# Side-chain replacements in a nanobody designed against an Aneurinibacillus DUF2642 protein

The starting design was a nanobody (VHH) modelled against strands and adjoining loops of a DUF2642 domain-containing protein from Aneurinibacillus.

Target sequence, possibly a single domain: MGFLHQYIGQFVCVELSGEKKHEGKLLDVGNDILVLNTMTQFIYLPLTHIQYVNLLMPQTEESMQSPNVGLINHENEISFRKILNNAKGLFIEIYVTGNQSLHGYVTGVLSDYFVFYSPVYKTMFIPFFHLKWLIPYSDNKTPYSLDSHLFPLHPSNVTPARSFDLQLKKLEGSLVVFDIGQHPNKVGVLKRVDGGMIELTTVNGTVCCGMQHIKTAHFPDL

Starting nanobody: QVQLVESGGGSVQPGGSLRLSCVVSGYISSVKVIGWFRQVPGKGLEWVSGIIWGLGETYYADSVKGRFTISQDNAKNTVYLQMNSLKPEDTAMYYCAALTYDSSTKEAEVYWGKGTQVTVSS

Predicted structure:
Amino acid sequence: MGFLHQYIGQFVCVELSGEKKHEGKLLDVGNDILVLNTMTQFIYLPLTHIQYVNLLMPQTEESMQSPNVGLINHENEISFRKILNNAKGLFIEIYVTGNQSLHGYVTGVLSDYFVFYSPVYKTMFIPFFHLKWLIPYSDNKTPYSLDSHLFPLHPSNVTPARSFDLQLKKLEGSLVVFDIGQHPNKVGVLKRVDGGMIELTTVNGTVCCGMQHIKTAHFPDL
Amino acid sequence: QVQLVESGGGSVQPGGSLRLSCVVSGYISSVKVIGWFRQVPGKGLEWVSGIIWGLGETYYADSVKGRFTISQDNAKNTVYLQMNSLKPEDTAMYYCAALTYDSSTKEAEVYWGKGTQVTVSS
């Protein structure tokens, strides 16, 4: 959104679905992502899920200038893909779905999904479309307050596939958990991936679902 | 193949507790997920809870969250359903089910027990 650039430096409230809100100073805007600074955190929000950006009380002209954030490349417009690549190996919090955020780090960025390591769920595959926001950790903190040596540098020996559908296809026959397993139709054996549909055999029977509705995937037997 | 035997059902007053057991036998190495289901006469089958065999990730229907706990004892090849704060609407036939997968045949199947009755009445 080109016109949001004029509001850089102002305090805003960003609203997403489900009454999710973030307030902060608008630091930067790209073609598919924006960045807020709260008093404690940097929050990266892909534009796809933003419903409203409401201007709060205007600041002085001096406060409208963007601070130097140090890690943002000022020569190029920020993008969702660039932010994910810059986050590789850094401890982050991400929100995708449900009542809880996921904590861990990005290990790979592919054409339409990224690979995320969680100490709880291990390697996860997450389509870009379903990421709602990303928050880097501050210094001296780790996910779940765990010792940093519990976070492997290379948690998987398997080279990720180029796209999410191909990644699921190569894991046919594996036990899979979709969307952190909050429904019986989300846990089962991944039988078939074809034509943007998946066939999953669960204890509740066989279901077919559209791949675009899968928000996360992890494979407990791997 | 896999056989499932439920036990631990019975009658209890509202607010009481029961623990159901599901003993798994046969081709146990093929078992991936164990689920508990229940059926009230005249109504469809309702999923209650599930557990990933061995790894122990657990899942619950909203209607039982906070009251029921699924667990496993791998040494006994047994899955338990601890049911606390029982209500009259929990009255049902309870079944355990196993999702299996055989990598050599690439077949996934579901096996069912015969069920155990739970009755909650004053």
């Amino acid at each position: 959104m080109g016109f949001l650039h004029q509001y850089i430096g102002q305090f805003v409230c960003v609203e997403l679905s489900g009454e999710k809100k973030h307030e902060g100073k608008l630091l930067d805007v790209g073609n598919d992502i924006l960045v807020l600074n709260t008093m404690t955190q940097f929050i990266y929000l892909p534009l796809t899920h933003i419903q409203y950006v409401n201007l709060l009380m205007p600041q002085t002209e001096e406060s409208m200038q963007s601070p130097n954030v140090g890690l943002i490349n000022h020569e190029n417009e920020i993008s969702f893909r660039k932010i994910l690549n810059n986050a590789k190996g850094l401890f982050i919090e991400i929100y995708v779905t449900g009542n809880q955020s996921l904590h861990g780090y990005v290990t790979g960025v592919l054409s339409d999904y990224f690979v995320f390591y969680s100490p709880v769920y291990k390697t996860m595959f997450i389509p870009f479309f379903h990421l709602k926001w990303l928050i880097p950790y501050s210094d001296n903190k780790t996910p779940y307050s765990l010792d940093s040596h519990l976070f492997p540098l290379h948690p998987s020996n398997v080279t990720p596939a180029r796209s999410f559908d191909l990644q699921l296809k190569k894991l046919e026959g594996s036990l899979v958990v979709f969307d952190i397993g909050q429904h019986p139709n989300k846990v089962g054996v991944l039988k078939r991936v074809d034509g943007g549909m998946i066939e999953l055999t669960t204890v509740n029977g066989t279901v077919c679902c559209g791949m675009q509705h899968i928000k996360t995937a992890h494979f407990p037997d791997l | 193949q896999v056989q499932l035997v439920e036990s631990g059902g019975g009658s209890v007053q509202p607010g009481g507790s029961l623990r159901l057991s599901c003993v798994v036998s046969g081709y146990i190495s093929s078992v991936k997920v164990i689920g508990w289901f229940r059926q009230v006469p005249g109504k469809g089958l309702e999923w209650v809870s599930g557990i990933i065999w061995g790894l122990g990730e657990t899942y619950y229907a909203d209607s039982v969250k906070g009251r029921f706990t699924i667990s496993q004892d791998n040494a006994k090849n047994t899955v338990y359903l601890q049911m606390n704060s029982l209500k009259p609407e929990d009255t049902a036939m309870y079944y355990c089910a196993a999702l299996t997968y055989d990598s050599s045949t690439k077949e996934a199947e579901v096996y069912w027990g015969k069920g155990t009755q739970v009755t909650v009445s004053s």

Numbering is sequential along each chain and follows no antibody scheme. Binder Leu99, in CDR3, lay across target Gly188, Val189 and Thr201 through Val203, and binder Val33, Phe37 and Val110 also gathered around Val203. CDR2 covered target Leu175, Val187 and Pro220. All structures and binding outcomes here were computed, and none was measured.

Each round modified the baseline, the best design up to that point. Replaced residues are the binder's, and the partners they touch are the target's.

## The CDR contacts from Gly181 to Asp221

Round 1, E57Q+L99H, replaced Glu57, which hydrogen-bonded to His218, and the broadly packed Leu99. Computed binding went down sharply. No reliable pose emerged, perhaps because polar histidine suited the leucine's largely nonpolar site poorly, or because position 57 needed its charge.

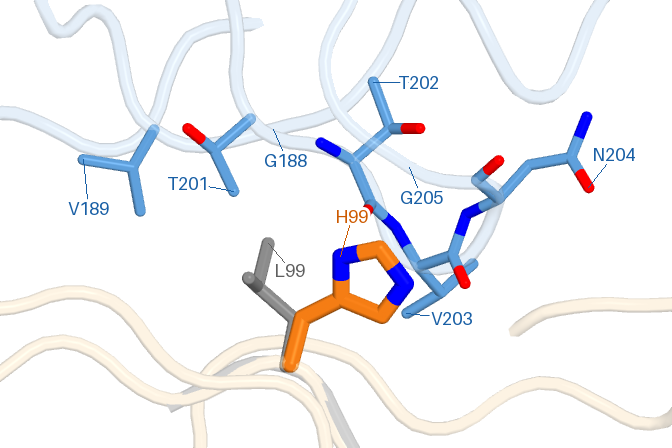
L99H overlaid on the baseline pose, with the old side chain gray, the new one orange and target residues, including Val189 and Val203, blue. In every panel, a dashed line is a polar contact in that particular model; some don't hold up in repeat predictions, and the text doesn't count them.

Round 2, V33G+Y59H+A108G, altered Val33 (against Val203), Tyr59 (against Gly181 and Val187) and Ala108 (against Val189 and Thr201). The predicted effect was strongly negative. The binder could not be placed with confidence, and the glycines may have removed packing while loosening the loops.

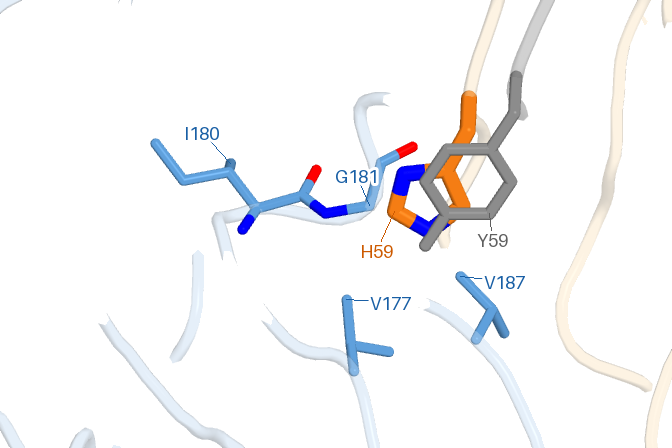
Y59H beside target Val177, Ile180, Gly181 and Val187.

Round 3, K32A+E57D, changed Lys32, salt-bridged to Asp221, and Glu57, the partner of His218. Predicted affinity fell steeply. The pose was uncertain, but both polar links plausibly suffered.

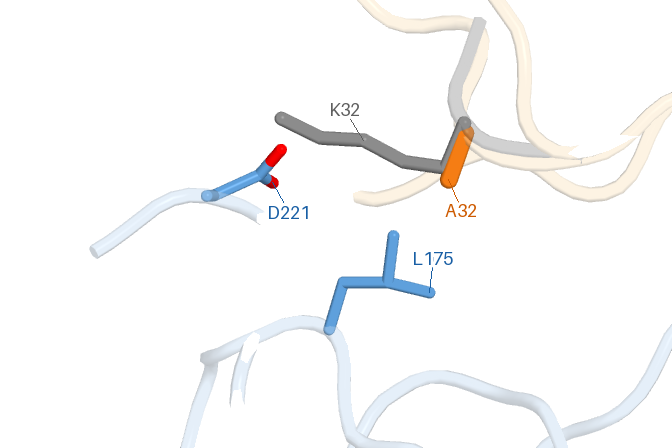
K32A overlaid on the baseline pose near target Leu175 and Asp221.

Round 4, L55V+Y59N, shortened Leu55, which rested on Pro220, and replaced Tyr59 at Gly181 and Val187. Computed binding went up, and this became the baseline. Val55 still reached Pro220, while Asn59 hydrogen-bonded to the backbone of Ile180 and Gly181. A short amide probably suited this loop's available backbone groups, although the replacements were not tested separately.

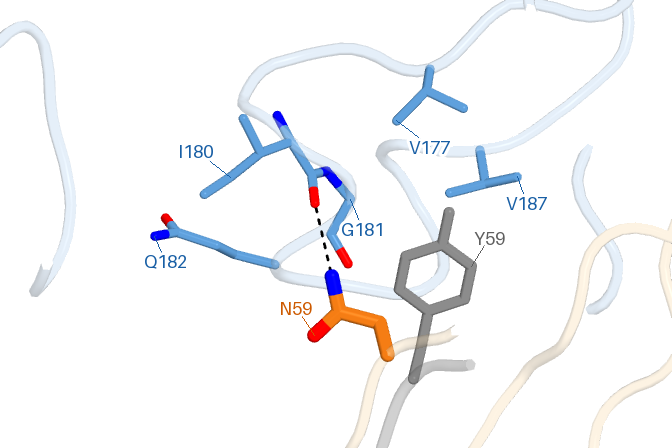
Y59N beside target Ile180, Gly181, Gln182 and Val187.

## CDR1 and the interface rim

Round 5, S29P+K32A, changed Ser29, which had no persistent contact, and Lys32, which lay on Leu175 and paired with Asp221. The variant was less likely to bind, by the model. Ala32 still touched Leu175, but the salt bridge was gone, a likely cost. Binder Ile52 also left Leu175, while binder Tyr101 gained a hydrogen bond to the Gly173 backbone.

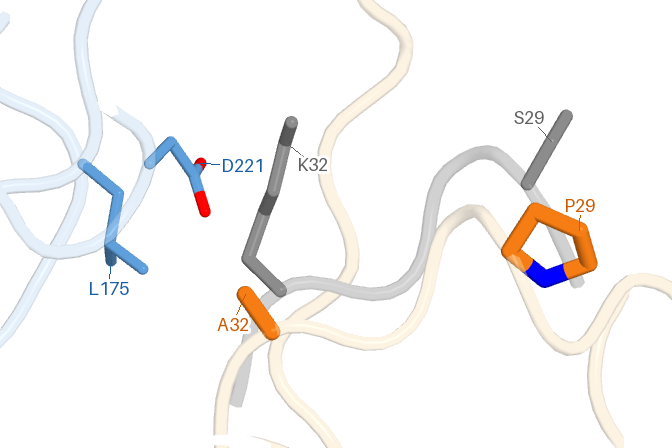
S29P+K32A with target Leu175 and Asp221.

Round 6, S29P+S103K, replaced two serines that lacked stable target contacts. Predicted affinity rose, and both replacements were carried forward. Neither new residue engaged the target consistently, so the contacts did not explain the gain.

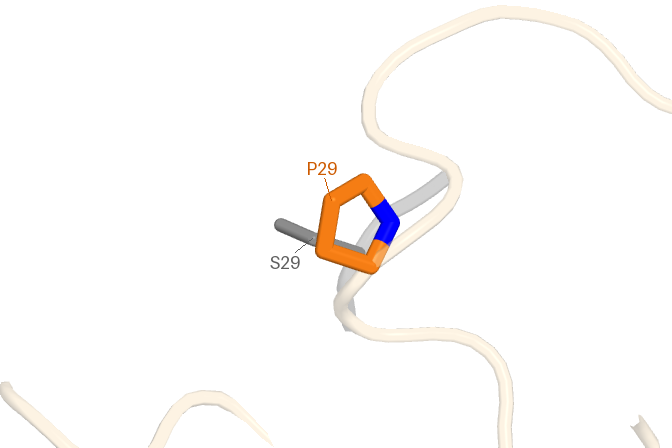
S29P, with no target residue near enough to draw.

## CDR2 and CDR3 across the target strands

Round 7, V55I+N59Y+L99I, changed Val55 at Pro220, the backbone-bonding Asn59 and the central Leu99. Computed binding went down markedly. Ile55 touched Pro220 and Asp221, and Tyr59 met Val177 and Gly181 without the hydrogen bonds. Ile99 retained only Thr202 and Val203, suggesting that a side chain branched nearer the backbone fitted less well, though the loss at position 59 could also have mattered.

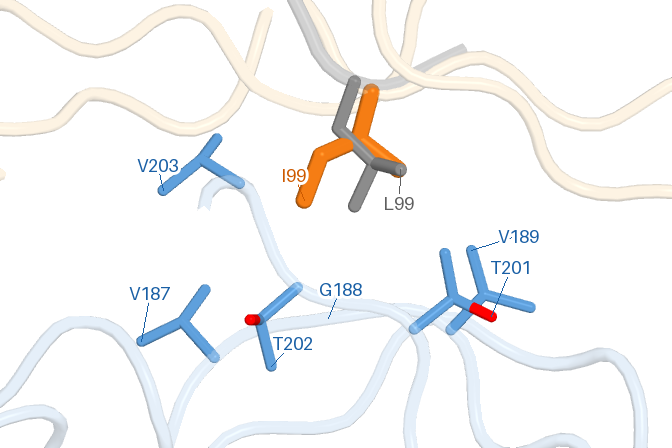
L99I among target Gly188, Val189, Thr201, Thr202 and Val203.

Round 8, E57D+Y101F, altered Glu57 at His218 and Tyr101, which lay against Gly173 and Val189. Predicted affinity fell substantially. Phe101 preserved the ring's contacts, whereas Asp57 only grazed His218. Aspartate was probably too short to hold the hydrogen bond, despite having the same charge.

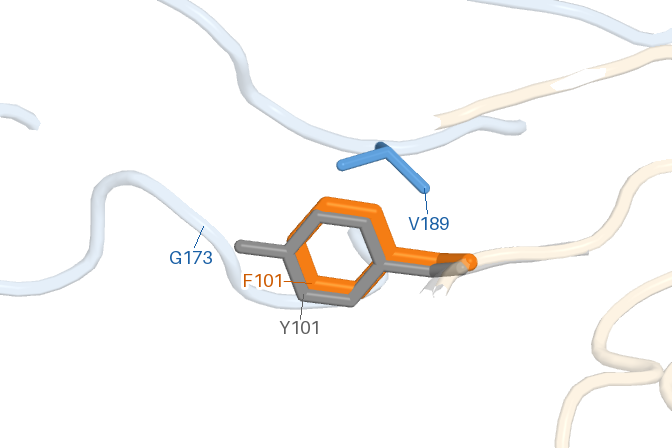
Y101F against target Gly173 and Val189.

Round 9, L99Y+V110R, enlarged two residues that both touched Val203. By the model, the variant was far less likely to bind. No dependable pose was found, and added bulk and charge may have disrupted this hydrophobic cluster.

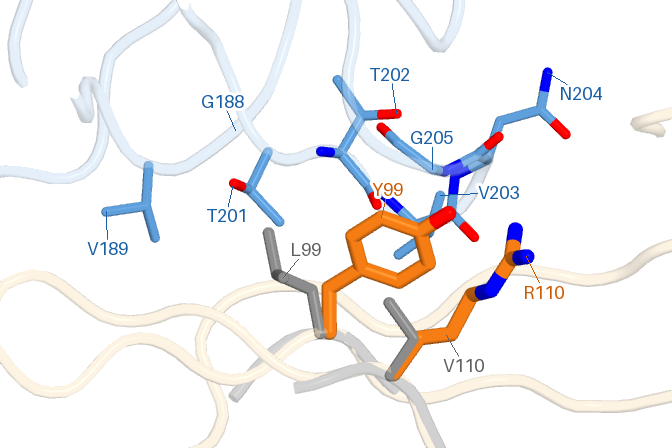
L99Y+V110R overlaid on the baseline pose near target Val189 and Thr201 through Gly205.

Round 10, G35A+T100V+Y101G, changed Gly35 and Thr100, neither in lasting contact, and removed the Tyr101 ring from Gly173 and Val189. The predicted effect was positive, and all three entered the baseline. Ala35 reached Val203, Val100 stayed unengaged, and Gly101 only brushed Val189. Binder Lys103 now lay on Gly173 and hydrogen-bonded to Ser174. Binder Asn59 traded its Ile180 backbone bond for one to Gln182 and lost its Gly181 packing, while Leu99 drew away from Val203. The added methyl at position 35, room for CDR3 to settle, or both may have helped.

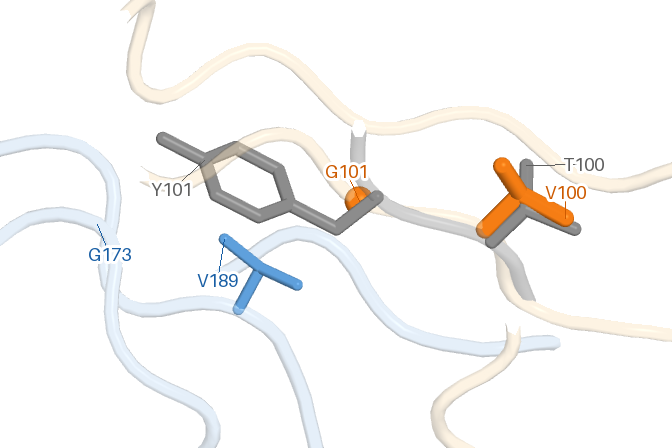
T100V+Y101G near target Gly173 and Val189.

## The Glu172 to Ser174 edge and its neighbors

Round 11, V55I+L99Q+K103R, replaced Val55 (on Pro220), Leu99 (on Gly188, Thr201 and Thr202) and Lys103 (at Gly173 and Ser174). Computed binding went down steeply. Placement was unreliable, and burial of a polar glutamine was one possible cause.

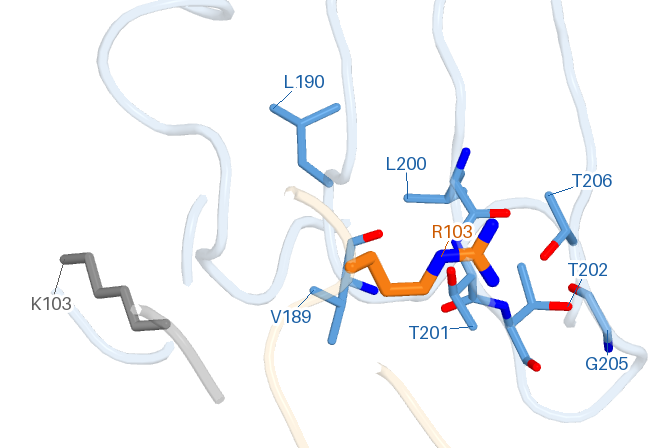
K103R overlaid on the baseline pose, with target Val189, Leu190, Thr201 and Thr206.

Round 12, E57D+K103S+A108S, changed Glu57 (now against Tyr121 as well as His218), Lys103 at Ser174, and Ala108 on Val189 and Thr201. The predicted effect was large and negative. The pose was unresolved, but the shorter side chains at 57 and 103 may have fallen short of their partners.

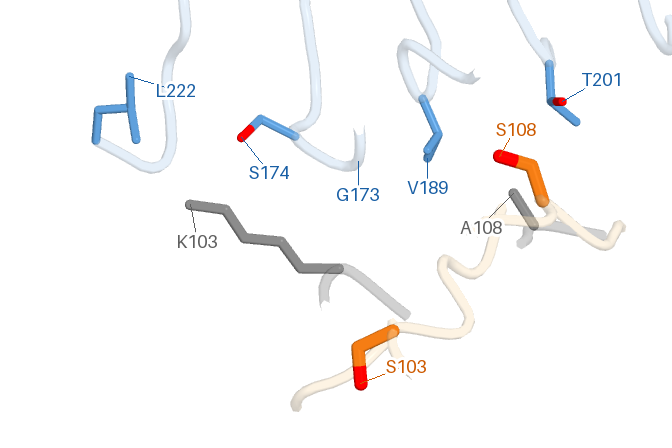
K103S+A108S overlaid on the baseline pose near target Gly173, Ser174, Val189 and Thr201.

Round 13, G101S+K106M, altered Gly101, at the margin of Val189, and Lys106, which lay along Glu172 and Gly173 and formed a salt bridge with Glu172. Predicted affinity fell sharply. Ser101 remained marginal, and Met106 kept the packing without the charge pair. Binder Glu107 also lost its salt bridge to Lys191, and Asn59 its bond to Gln182, suggesting that packing alone could not substitute for these polar links.

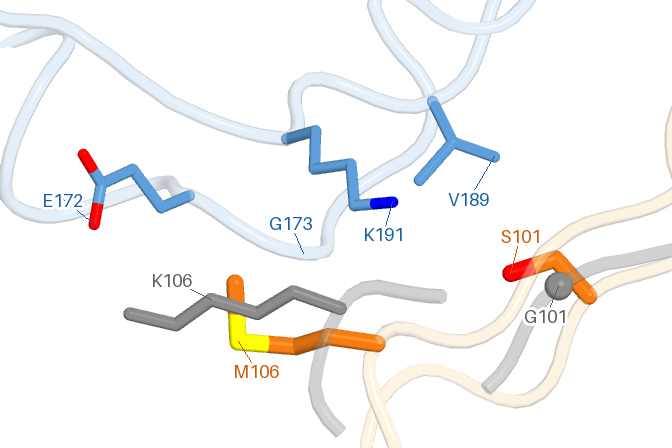
G101S+K106M with target Glu172, Gly173, Val189 and Lys191.

Round 14, L99I+E107K, reshaped Leu99 at Gly188, Thr201 and Thr202 and reversed the charge paired with Lys191. The model rated this variant much less likely to bind. It gave no trustworthy pose, and repulsion from Lys191 may have compounded a poor isoleucine fit.

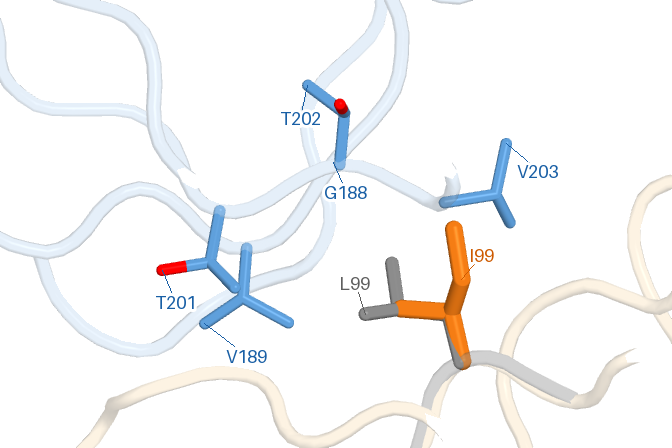
L99I overlaid on the baseline pose near target Gly188, Val189 and Thr201 through Val203.

Round 15, E57M+K103V+K106S, removed the charged groups bonded to His218, Ser174 and Glu172, respectively. Computed binding went down greatly. The binder's position was uncertain, plausibly because several polar anchors disappeared together.

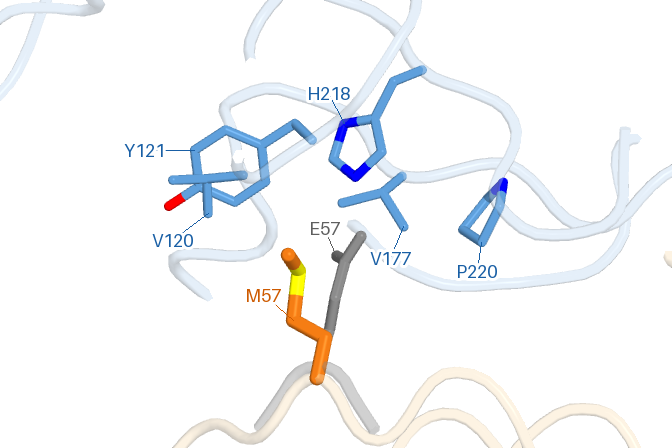
E57M overlaid on the baseline pose near target Tyr121, Val177, His218 and Pro220.

## The Gly181 loop and the CDR3 face

Round 16, N59Q+L99Y+K103T, changed Asn59 (bonded to the Gly181 and Gln182 backbone), Leu99 (on Gly188, Thr201 and Thr202) and Lys103 (at Ser174). Predicted affinity fell far below the baseline. Without a credible pose, an overlong amide, an oversized ring and the missing lysine all remained possible causes.

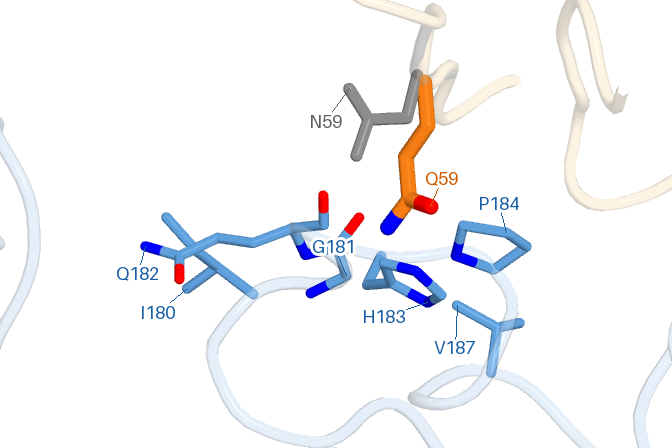
N59Q overlaid on the baseline pose beside target Ile180 through Pro184.

Round 17, N59L+G101F, replaced the backbone-bonding Asn59 and Gly101, which scarcely met Val189. The predicted effect was negative. Leu59 rested on Gly181 and Val187 without hydrogen bonds, and Phe101 covered Gly173 and Val189. Binder Lys103 lost Gly173 and Ser174, and Lys106 lost its packing against Glu172. The ring may have competed with the lysines for this edge, adding to the loss at position 59.

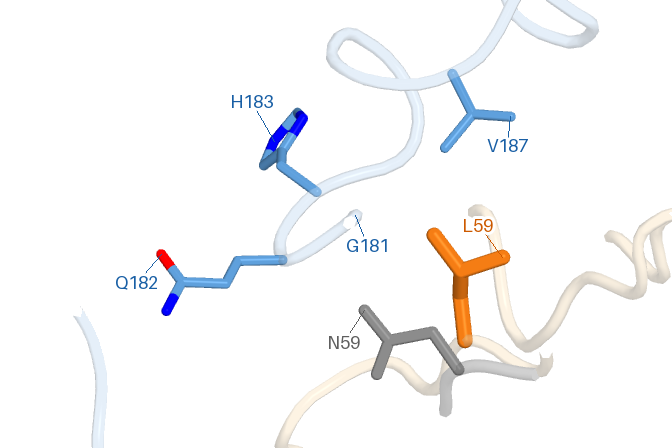
N59L beside target Gly181, Gln182, His183 and Val187.

## The interface as a whole

The best design came from round 10 and carried S29P+G35A+L55V+Y59N+T100V+Y101G+S103K. Its predicted binding was far stronger than the starting design's, and its interface was modelled with confidence.

Final nanobody: QVQLVESGGGSVQPGGSLRLSCVVSGYIPSVKVIAWFRQVPGKGLEWVSGIIWGVGETNYADSVKGRFTISQDNAKNTVYLQMNSLKPEDTAMYYCAALVGDKSTKEAEVYWGKGTQVTVSS

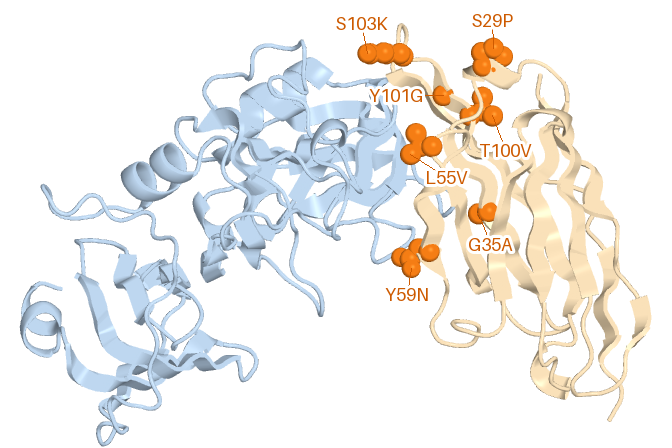
The final complex, with the target pale blue, the binder pale orange and side chains differing from the start as orange spheres.

Because replacements always came in groups, preferences at single positions remain inferences. The predictions favored a nonpolar center, with binder Val33, Ala35, Phe37 and Val110 around target Val203, and binder Leu99 and Ala108 beside Thr201. Binder Trp47 on Pro184, and Ile52 and Val55 on Pro220, extended that packing.

Around it, they favored polar side chains of matching reach and charge: binder Glu57 for target His218, Asn59 for the Gly181 loop backbone, Lys32 for Asp221, Lys103 for Ser174, Lys106 for Glu172 and Glu107 for Lys191. They disfavored designs that exchanged Leu99, even for isoleucine, shortened or neutralized Glu57, broke the salt bridges, or returned a ring to position 101 once Lys103 had engaged the target.